# Editing a helical minibinder against a putative acyl-CoA thioester hydrolase

A phenylalanine projecting from a helix marks the binding site on this target, a putative acyl-CoA thioester hydrolase from Pseudomonadota. The site continues along that helix and across a neighbouring strand and loops. The binder has 64 residues and approaches it with two helices.

Target sequence: MPAESEIRTIELILPEQANHYGTLFGGHALALMAKSAFVAAVRHADCAVVMARSDRVDFATPIRVGEMLELVARVARTGRSSMTVEVEATARSIGGAGARTALSGRFEMVAVDGQGRPRAVGTEVS

Starting binder: GPSEEELRKNREFFLKASKKFIEQMAKENNLSEEELEELKKGFEEMAEYFALMMAFLKRMGLSQ

A model of the two together, with the target as the first chain:
């Protein structure tokens, strides 16, 4: 049985999320990536999680107002209390420009108990 | 539901735990002040989810 969890979300990029050139703010893009990783980890661990660290996020192409951004977050590895979540975001322009990878990143999450202490990640296969 | 004080404490815990991570992301990605504020807003949203989750886990006795 697979141990991986995958979350897919779609965001429409709105004018208030972009600079005056119509490009999505990098901070908002990072927040979307981090949120996707957070959700994937929560679903996988079935408990509260905190974000411990990430690799540098690769901003492969600008993302523009009016585009749809599909974020796919996948738990790629599970340690004792930690999870490595890989997130890839694909942008699509209206009118047939096609889909392209716009962002990618790797996030380390830690499962925590009701006291905020690290706890073991439960698995459905154990 | 959970009290406002409990939710506030849980949000504060999450945001405090996230502070170094947010600073690292901002530095590594050369975020402007405005972009940093957008990133912080995202973490505040996650903090709301975290706060509720912690409160409900406590009430359901999942620490048993």
């Amino acid at each position: 049985m697979p141990a991986e969890s995958e979350i897919r979300t779609i965001e429409l990029i709105l004018p208030e999320q972009a600079n005056h050139y119509g490009t999505l703010f990098g901070g908002h893009a990072l927040a979307l990536m981090a949120k996707s990783a957070f959700v994937a980890a929560v679903r996988h661990a079935d408990c509260a999680v905190v974000m411990a660290r990430s690799d540098r996020v690769d901003f492969a192409t600008p993302i523009r107002v009016g585009e749809m951004l599909e974020l796919v977050a996948r738990v790629a590895r599970t340690g004792r209390s930690s999870m490595t979540v890989e997130v890839e975001a694909t942008a699509r322009s209206i009118g047939g420009a096609g889909a392209r990878t716009a962002l990618s990143g790797r996030f380390e999450m830690v499962a925590v108990d009701g006291q905020g202490r690290p706890r073991a990640v439960g698995t459905e296969v154990s | 539901g959970p009290s406002e004080e409990e939710l506030r404490k849980n949000r504060e815990f999450f945001l405090k735990a996230s502070k170094k991570f947010i600073e690292q992301m901002a530095k590594e990605n050369n975020l402007s002040e405005e972009e940093l504020e957008e990133l912080k807003k995202g973490f505040e949203e996650m903090a709301e989810y975290f706060a509720l989750m912690m409160a409900f886990l406590k009430r359901m006795g999942l620490s048993q």

All structures and binding outcomes here are computed predictions, and none has been checked by experiment. Each mutant is made from, and compared with, the template, meaning the best design so far. Edited residues always belong to the binder.

## Gln24 to Arg

Changing Gln24 to Arg in the first helix is predicted to be tolerated. The glutamine hydrogen-bonds to the backbone of target Ser54, whereas the arginine finds no lasting partner, suggesting that this bond contributes little. The template stays the same.

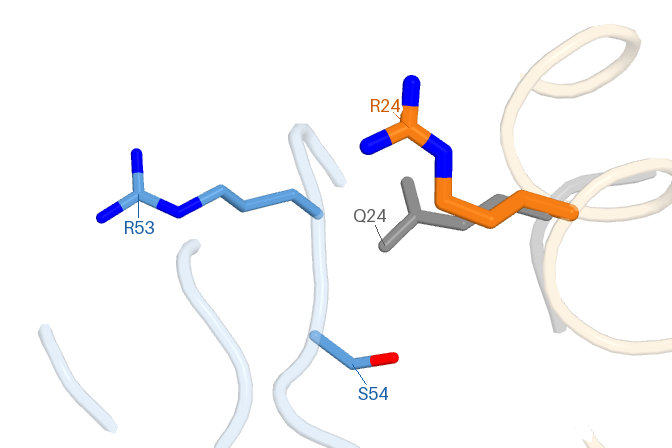
Gln24 to Arg beside target Arg53 and Ser54, with the old side chain gray, the new one orange and target residues blue. Throughout, dashed lines are the polar contacts of just the one model drawn; the text follows the consensus of the predictions, so the two can differ.

## Glu38 to Arg

Glu38 to Arg, in the second helix, leaves computed binding about level and is not kept. Both side chains lie against target Phe25 and His28; arginine gives up target Gly27 and bonds to the backbone of target Glu16. This position seems to accept either charge.

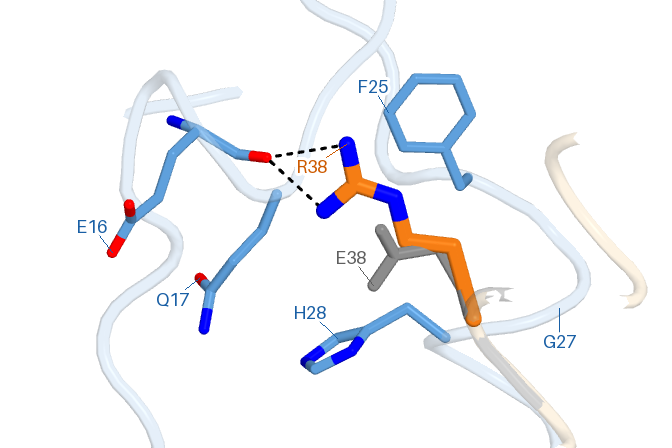
Glu38 to Arg with target Glu16, Phe25, Gly27 and His28.

## Phe21 to Ile

With Phe21 to Ile in the first helix, computed binding goes up sharply, and this mutant becomes the template. The ring spans target Met51 through Ser54 and reaches Phe107, while isoleucine rests on just Met51 and Ala52. Binder Met25 now meets target Phe107, and binder Met53 and Leu57 meet target Cys47. A smaller hydrophobic side chain may let both helices settle more closely.

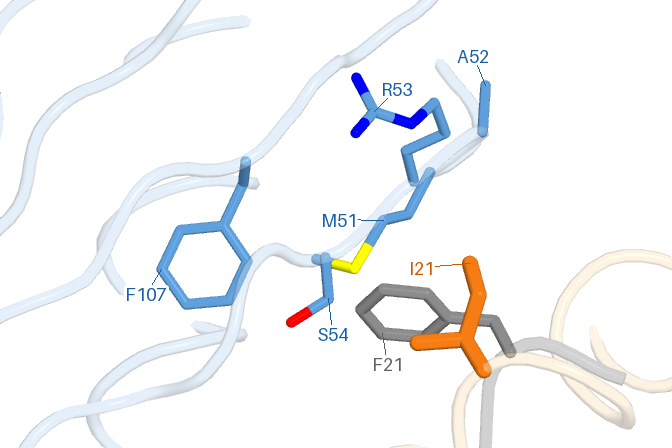
Phe21 to Ile with target Met51, Ala52, Arg53, Ser54 and Phe107.

## Leu39 to Ala and Met54 to Glu

Pairing Leu39 to Ala with Met54 to Glu, both in the second helix, is predicted to be severely damaging. Alanine keeps target Gly27 but cannot reach Leu30 or Ala31. Glutamate exchanges packing around target Ala48 for a hydrogen bond to the backbone of target Gly114. Both edits remove nonpolar contact, so either could be responsible.

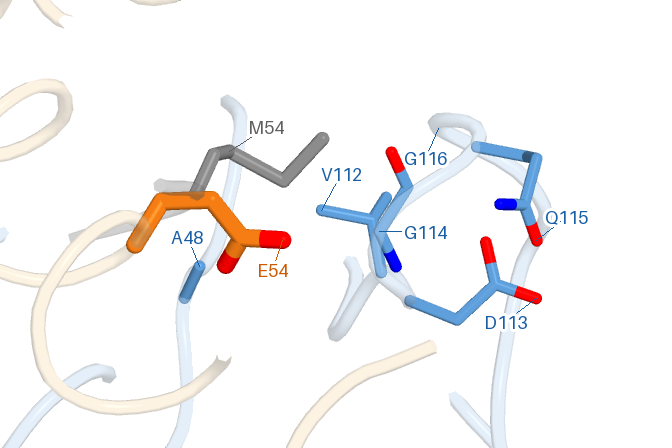
Met54 to Glu with target Ala48, Asp113 and Gly114.

## Ile21 to Ser and Phe50 to Trp

Computed binding goes down steeply when Ile21 to Ser accompanies Phe50 to Trp. Serine bonds to the backbone of target Met51 but loses Ala52. On the second helix, tryptophan bonds to the backbone of target Val49 but loses Val50 and Val112. The new hydrogen bonds apparently fail to replace a close hydrophobic fit, though the edits cannot be separated.

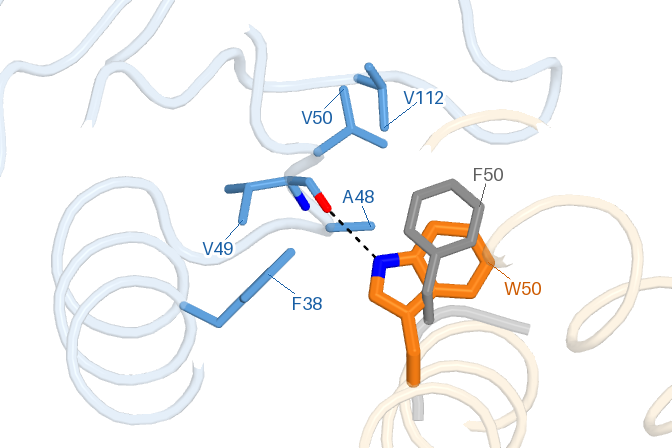
Phe50 to Trp with target Ala48, Val49, Val50 and Val112.

## Ile21 to Leu

Ile21 to Leu is predicted to be tolerated, and the template retains isoleucine. Leucine stays on target Met51 and touches Arg53 and Ser54 in place of Ala52. The original phenylalanine also touches those two, so its disadvantage probably lies in the ring's bulk or shape.

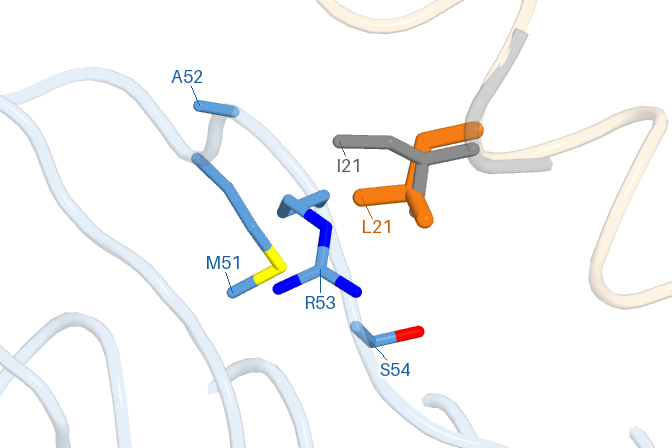
Ile21 to Leu along target Met51, Ala52, Arg53 and Ser54.

## Met25 to Val and Lys58 to Glu

The mutant carrying Met25 to Val and Lys58 to Glu shows a large fall in computed binding. In the first helix, valine still meets target Leu30 but falls short of Phe107. Late in the second, glutamate loses the lysine's faint contact with target Gly114. These modest changes do not fully explain the fall; valine's low helix propensity or the charge reversal may contribute.

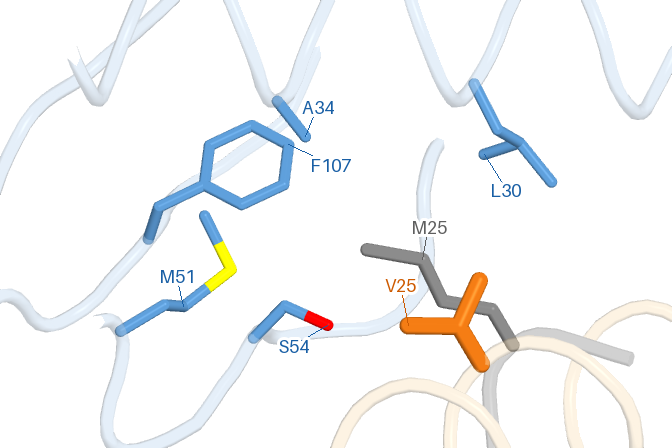
Met25 to Val with target Leu30, Met51 and Phe107.

## Phe50 to His and Met54 to Ile

Phe50 to His together with Met54 to Ile is predicted to be damaging. Histidine only grazes the target patch of Ala48, Val49, Val50 and Val112 that phenylalanine covers. Isoleucine preserves contact with target Ala48 and Gly114 but loses Asp113. A smaller, more polar ring plausibly suits this greasy patch poorly, although the isoleucine may share the cost.

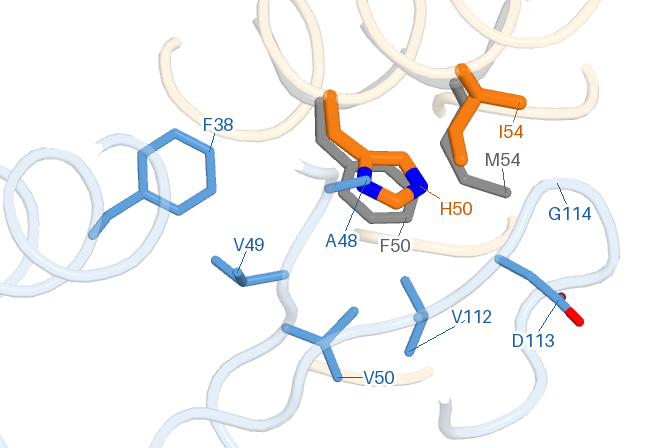
Phe50 to His and Met54 to Ile with target Ala48, Val49, Val50, Val112 and Gly114.

## Tyr49 to Phe

Computed binding holds steady after Tyr49 to Phe in the second helix, and the edit is not adopted. Either ring leans on target Phe38, so the hydroxyl appears dispensable.

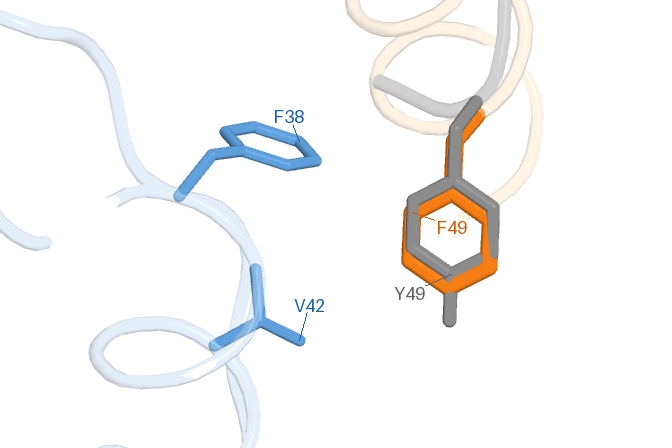
Tyr49 to Phe beside target Phe38 and Val42.

## Leu31 to Phe

Leu31 to Phe, in the loop joining the helices, is predicted to be tolerated but does not enter the template. The ring keeps the leucine's contacts with target Gly27 and Leu30 and adds Gly26, while binder Asn29 loses touch with target Leu30. There seems to be room for extra bulk here, with little reward.

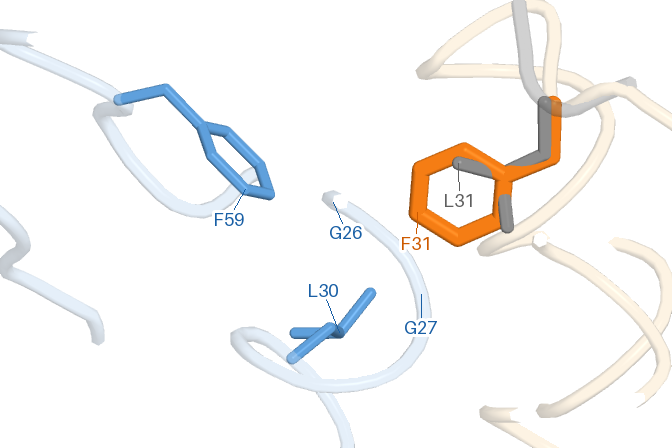
Leu31 to Phe with target Gly26, Gly27, Leu30 and Phe59.

## Phe14 to Val

Phe14 to Val, in the first helix, is predicted to be highly damaging. The phenylalanine bridges target Phe38 and Val50, and valine holds neither. Binder Phe43 and Phe50 pick up contact with target Phe38, but binder Tyr49 loses it, and the salt bridge from binder Glu45 to target Lys35 disappears. This single edit points to Phe14 as an anchor that also positions other interface residues.

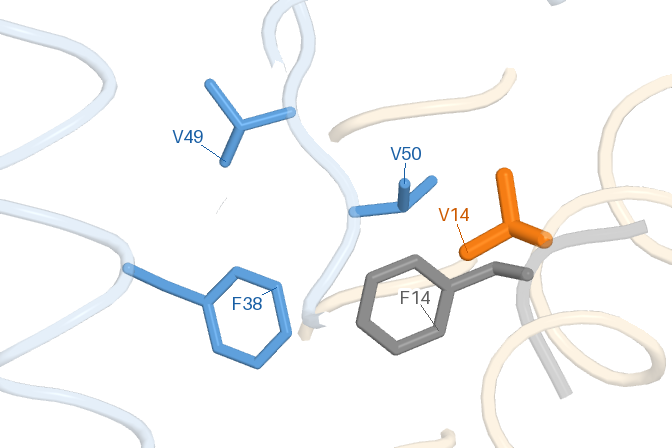
Phe14 to Val with target Phe38, Val49 and Val50.

## Met54 to Asn

With Met54 to Asn, computed binding goes down. Methionine lies against target Ala48, Asp113 and Gly114, whereas the shorter, polar asparagine merely brushes Gly114. Nonpolar reach toward target Ala48 seems to matter, which also fits the earlier glutamate mutant.

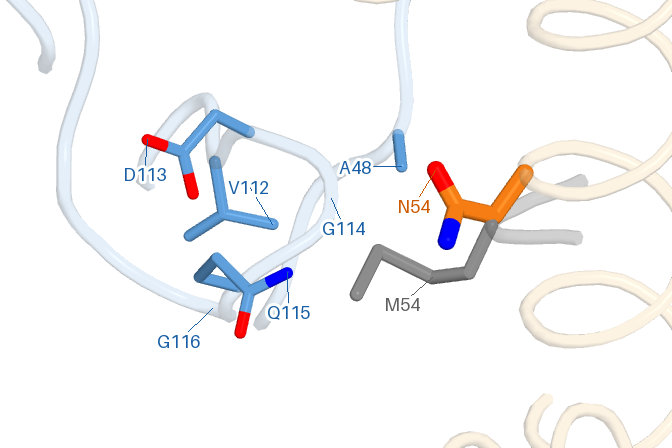
Met54 to Asn with target Ala48, Asp113 and Gly114.

## Met25 to Gln and Leu57 to Ile

Combining Met25 to Gln with Leu57 to Ile is predicted to be tolerated, leaving the template unchanged. Glutamine keeps target Leu30, loses Phe107 and hydrogen-bonds to Ser54. Near the end of the second helix, isoleucine keeps target Ala48 but releases Cys47. Glutamine's similar length may let it stand in for methionine, and contact with target Phe107 looks optional.

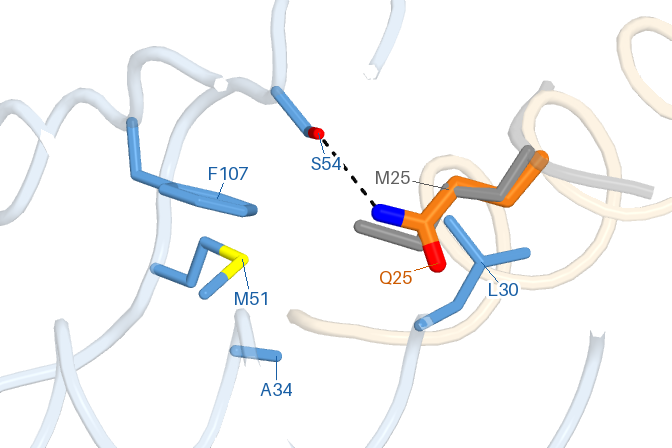
Met25 to Gln with target Leu30, Ser54 and Phe107.

## Met25 to Ala and Asn29 to Phe

Met25 to Ala plus Asn29 to Phe sends computed binding far down. Alanine scarcely reaches target Leu30, and the new ring at the end of the first helix sits on target Val57 instead of Leu30. Uncovering that leucine from both positions is a plausible cause, though neither edit is tested alone.

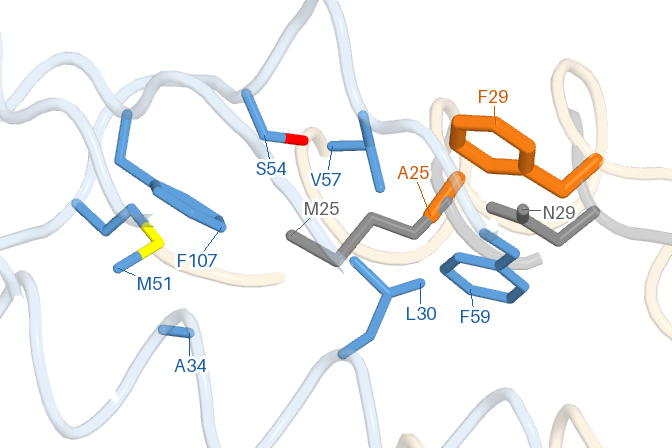
Met25 to Ala and Asn29 to Phe with target Leu30, Val57 and Phe59.

## Met25 to Asn and Glu38 to Leu

Met25 to Asn with Glu38 to Leu is predicted to be damaging. Asparagine bonds to target Ser54, as glutamine does, but loses both Leu30 and Phe107. Leucine keeps target His28 and adds Phe25. The contrast with glutamine suggests that length matters at position 25, although the leucine could also carry a penalty.

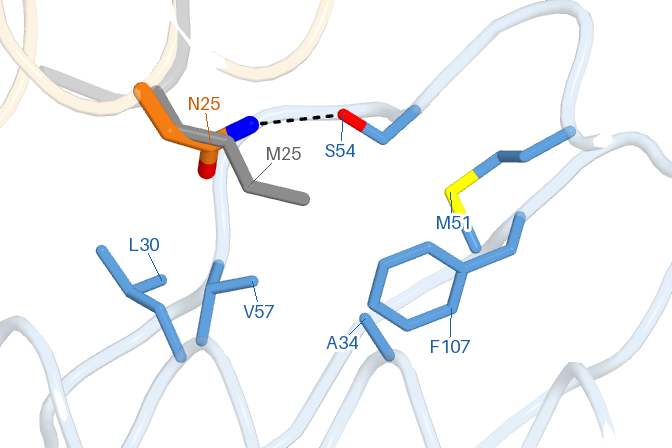
Met25 to Asn with target Leu30, Ser54 and Phe107.

## Glu35 to Ser and Glu45 to Gln

Glu35 to Ser and Glu45 to Gln, both in the second helix, are together predicted to be advantageous, and they join Ile21 in the template. Serine keeps the contact with target Phe25 and the bond to the Gly26 backbone, and adds a bond to the Gly27 backbone. Glutamine replaces the salt bridge to target Lys35 with a hydrogen bond. Binder Glu38 also regains target Phe25 and bonds to His28. A short polar side chain may fit the exposed glycine backbone more closely, but the gain belongs to the pair.

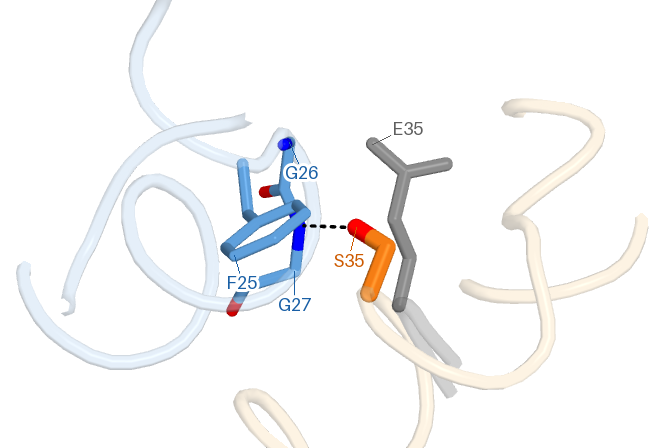
Glu35 to Ser with target Phe25, Gly26 and Gly27.

## Glu28 to Gln and Gly42 to Gln

Computed binding goes down heavily with Glu28 to Gln and Gly42 to Gln. In the first helix, Gln28 keeps a backbone hydrogen bond with target Arg56 and adds a bond to Ser54, but no longer packs against the arginine. In the second, Gln42 presses on target His28 and Ala31 and bonds to Lys35, where glycine makes only glancing contact. Meanwhile, binder Phe14 loses target Val50, and binder Ser35 and Glu38 lose target Phe25. The added side chain may wedge the surfaces apart, although its effect is not isolated.

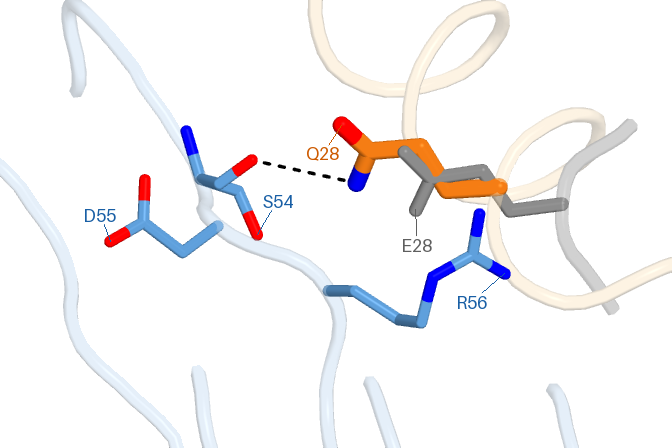
Glu28 to Gln with target Ser54, Asp55 and Arg56.

## Phe13 to Leu and Phe14 to Ser

Phe13 to Leu alongside Phe14 to Ser is predicted to be damaging. Leucine preserves the first helix's contact with target Gly116, but serine loses target Phe38 and Val50, the latter now touched by binder Ala17. Given the valine mutant at position 14, loss of that ring is the likelier cause.

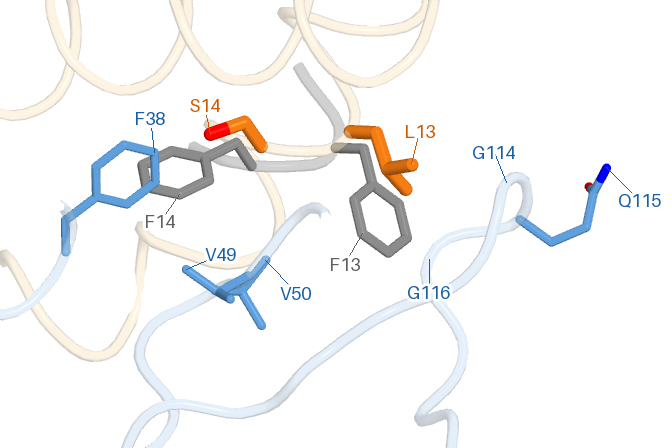
Phe13 to Leu and Phe14 to Ser with target Phe38, Val50 and Gly116.

## The final design: Phe21 to Ile, Glu35 to Ser and Glu45 to Gln

The best design carries these three edits. Its computed binding is far above that of the starting binder, and its interface is modelled with confidence.

Final binder: GPSEEELRKNREFFLKASKKIIEQMAKENNLSEESLEELKKGFEQMAEYFALMMAFLKRMGLSQ

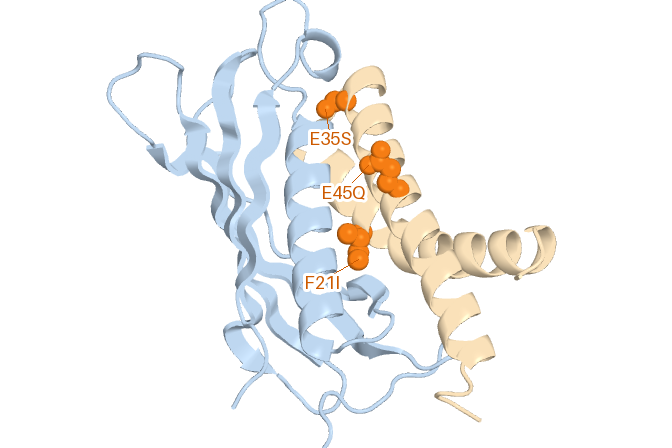
The final complex, with the target pale blue, the binder pale orange, and binder Ile21, Ser35 and Gln45 as orange spheres.

## What the target wants from a binder

The predictions favor a well-fitted hydrophobic core. Binder Phe14 supplies a ring for target Phe38 and Val50, Phe50 covers the target's alanine and valine patch, and Met54 extends nonpolar contact to target Ala48. Against target Met51, position 21 does best with a medium aliphatic side chain, isoleucine or leucine. Paired edits suggest, less firmly, that target Leu30 is best covered by leucine at 39 and a long side chain such as methionine or glutamine at 25.

At the polar margin, the predictions favor Ser35 against the backbone of target Gly26 and Gly27, combined with Gln45 beside target Lys35. Binder positions 24, 31, 38 and 49 each accept the single replacement tried.

They disfavor a small residue at 14, phenylalanine at 21 and a short polar residue at 54. On the weaker evidence of paired edits, they also argue against shortening 25 or 39, replacing Phe50 with histidine or tryptophan, and adding bulk at Gly42. Extra hydrogen bonds are not expected to pay for lost packing in the core.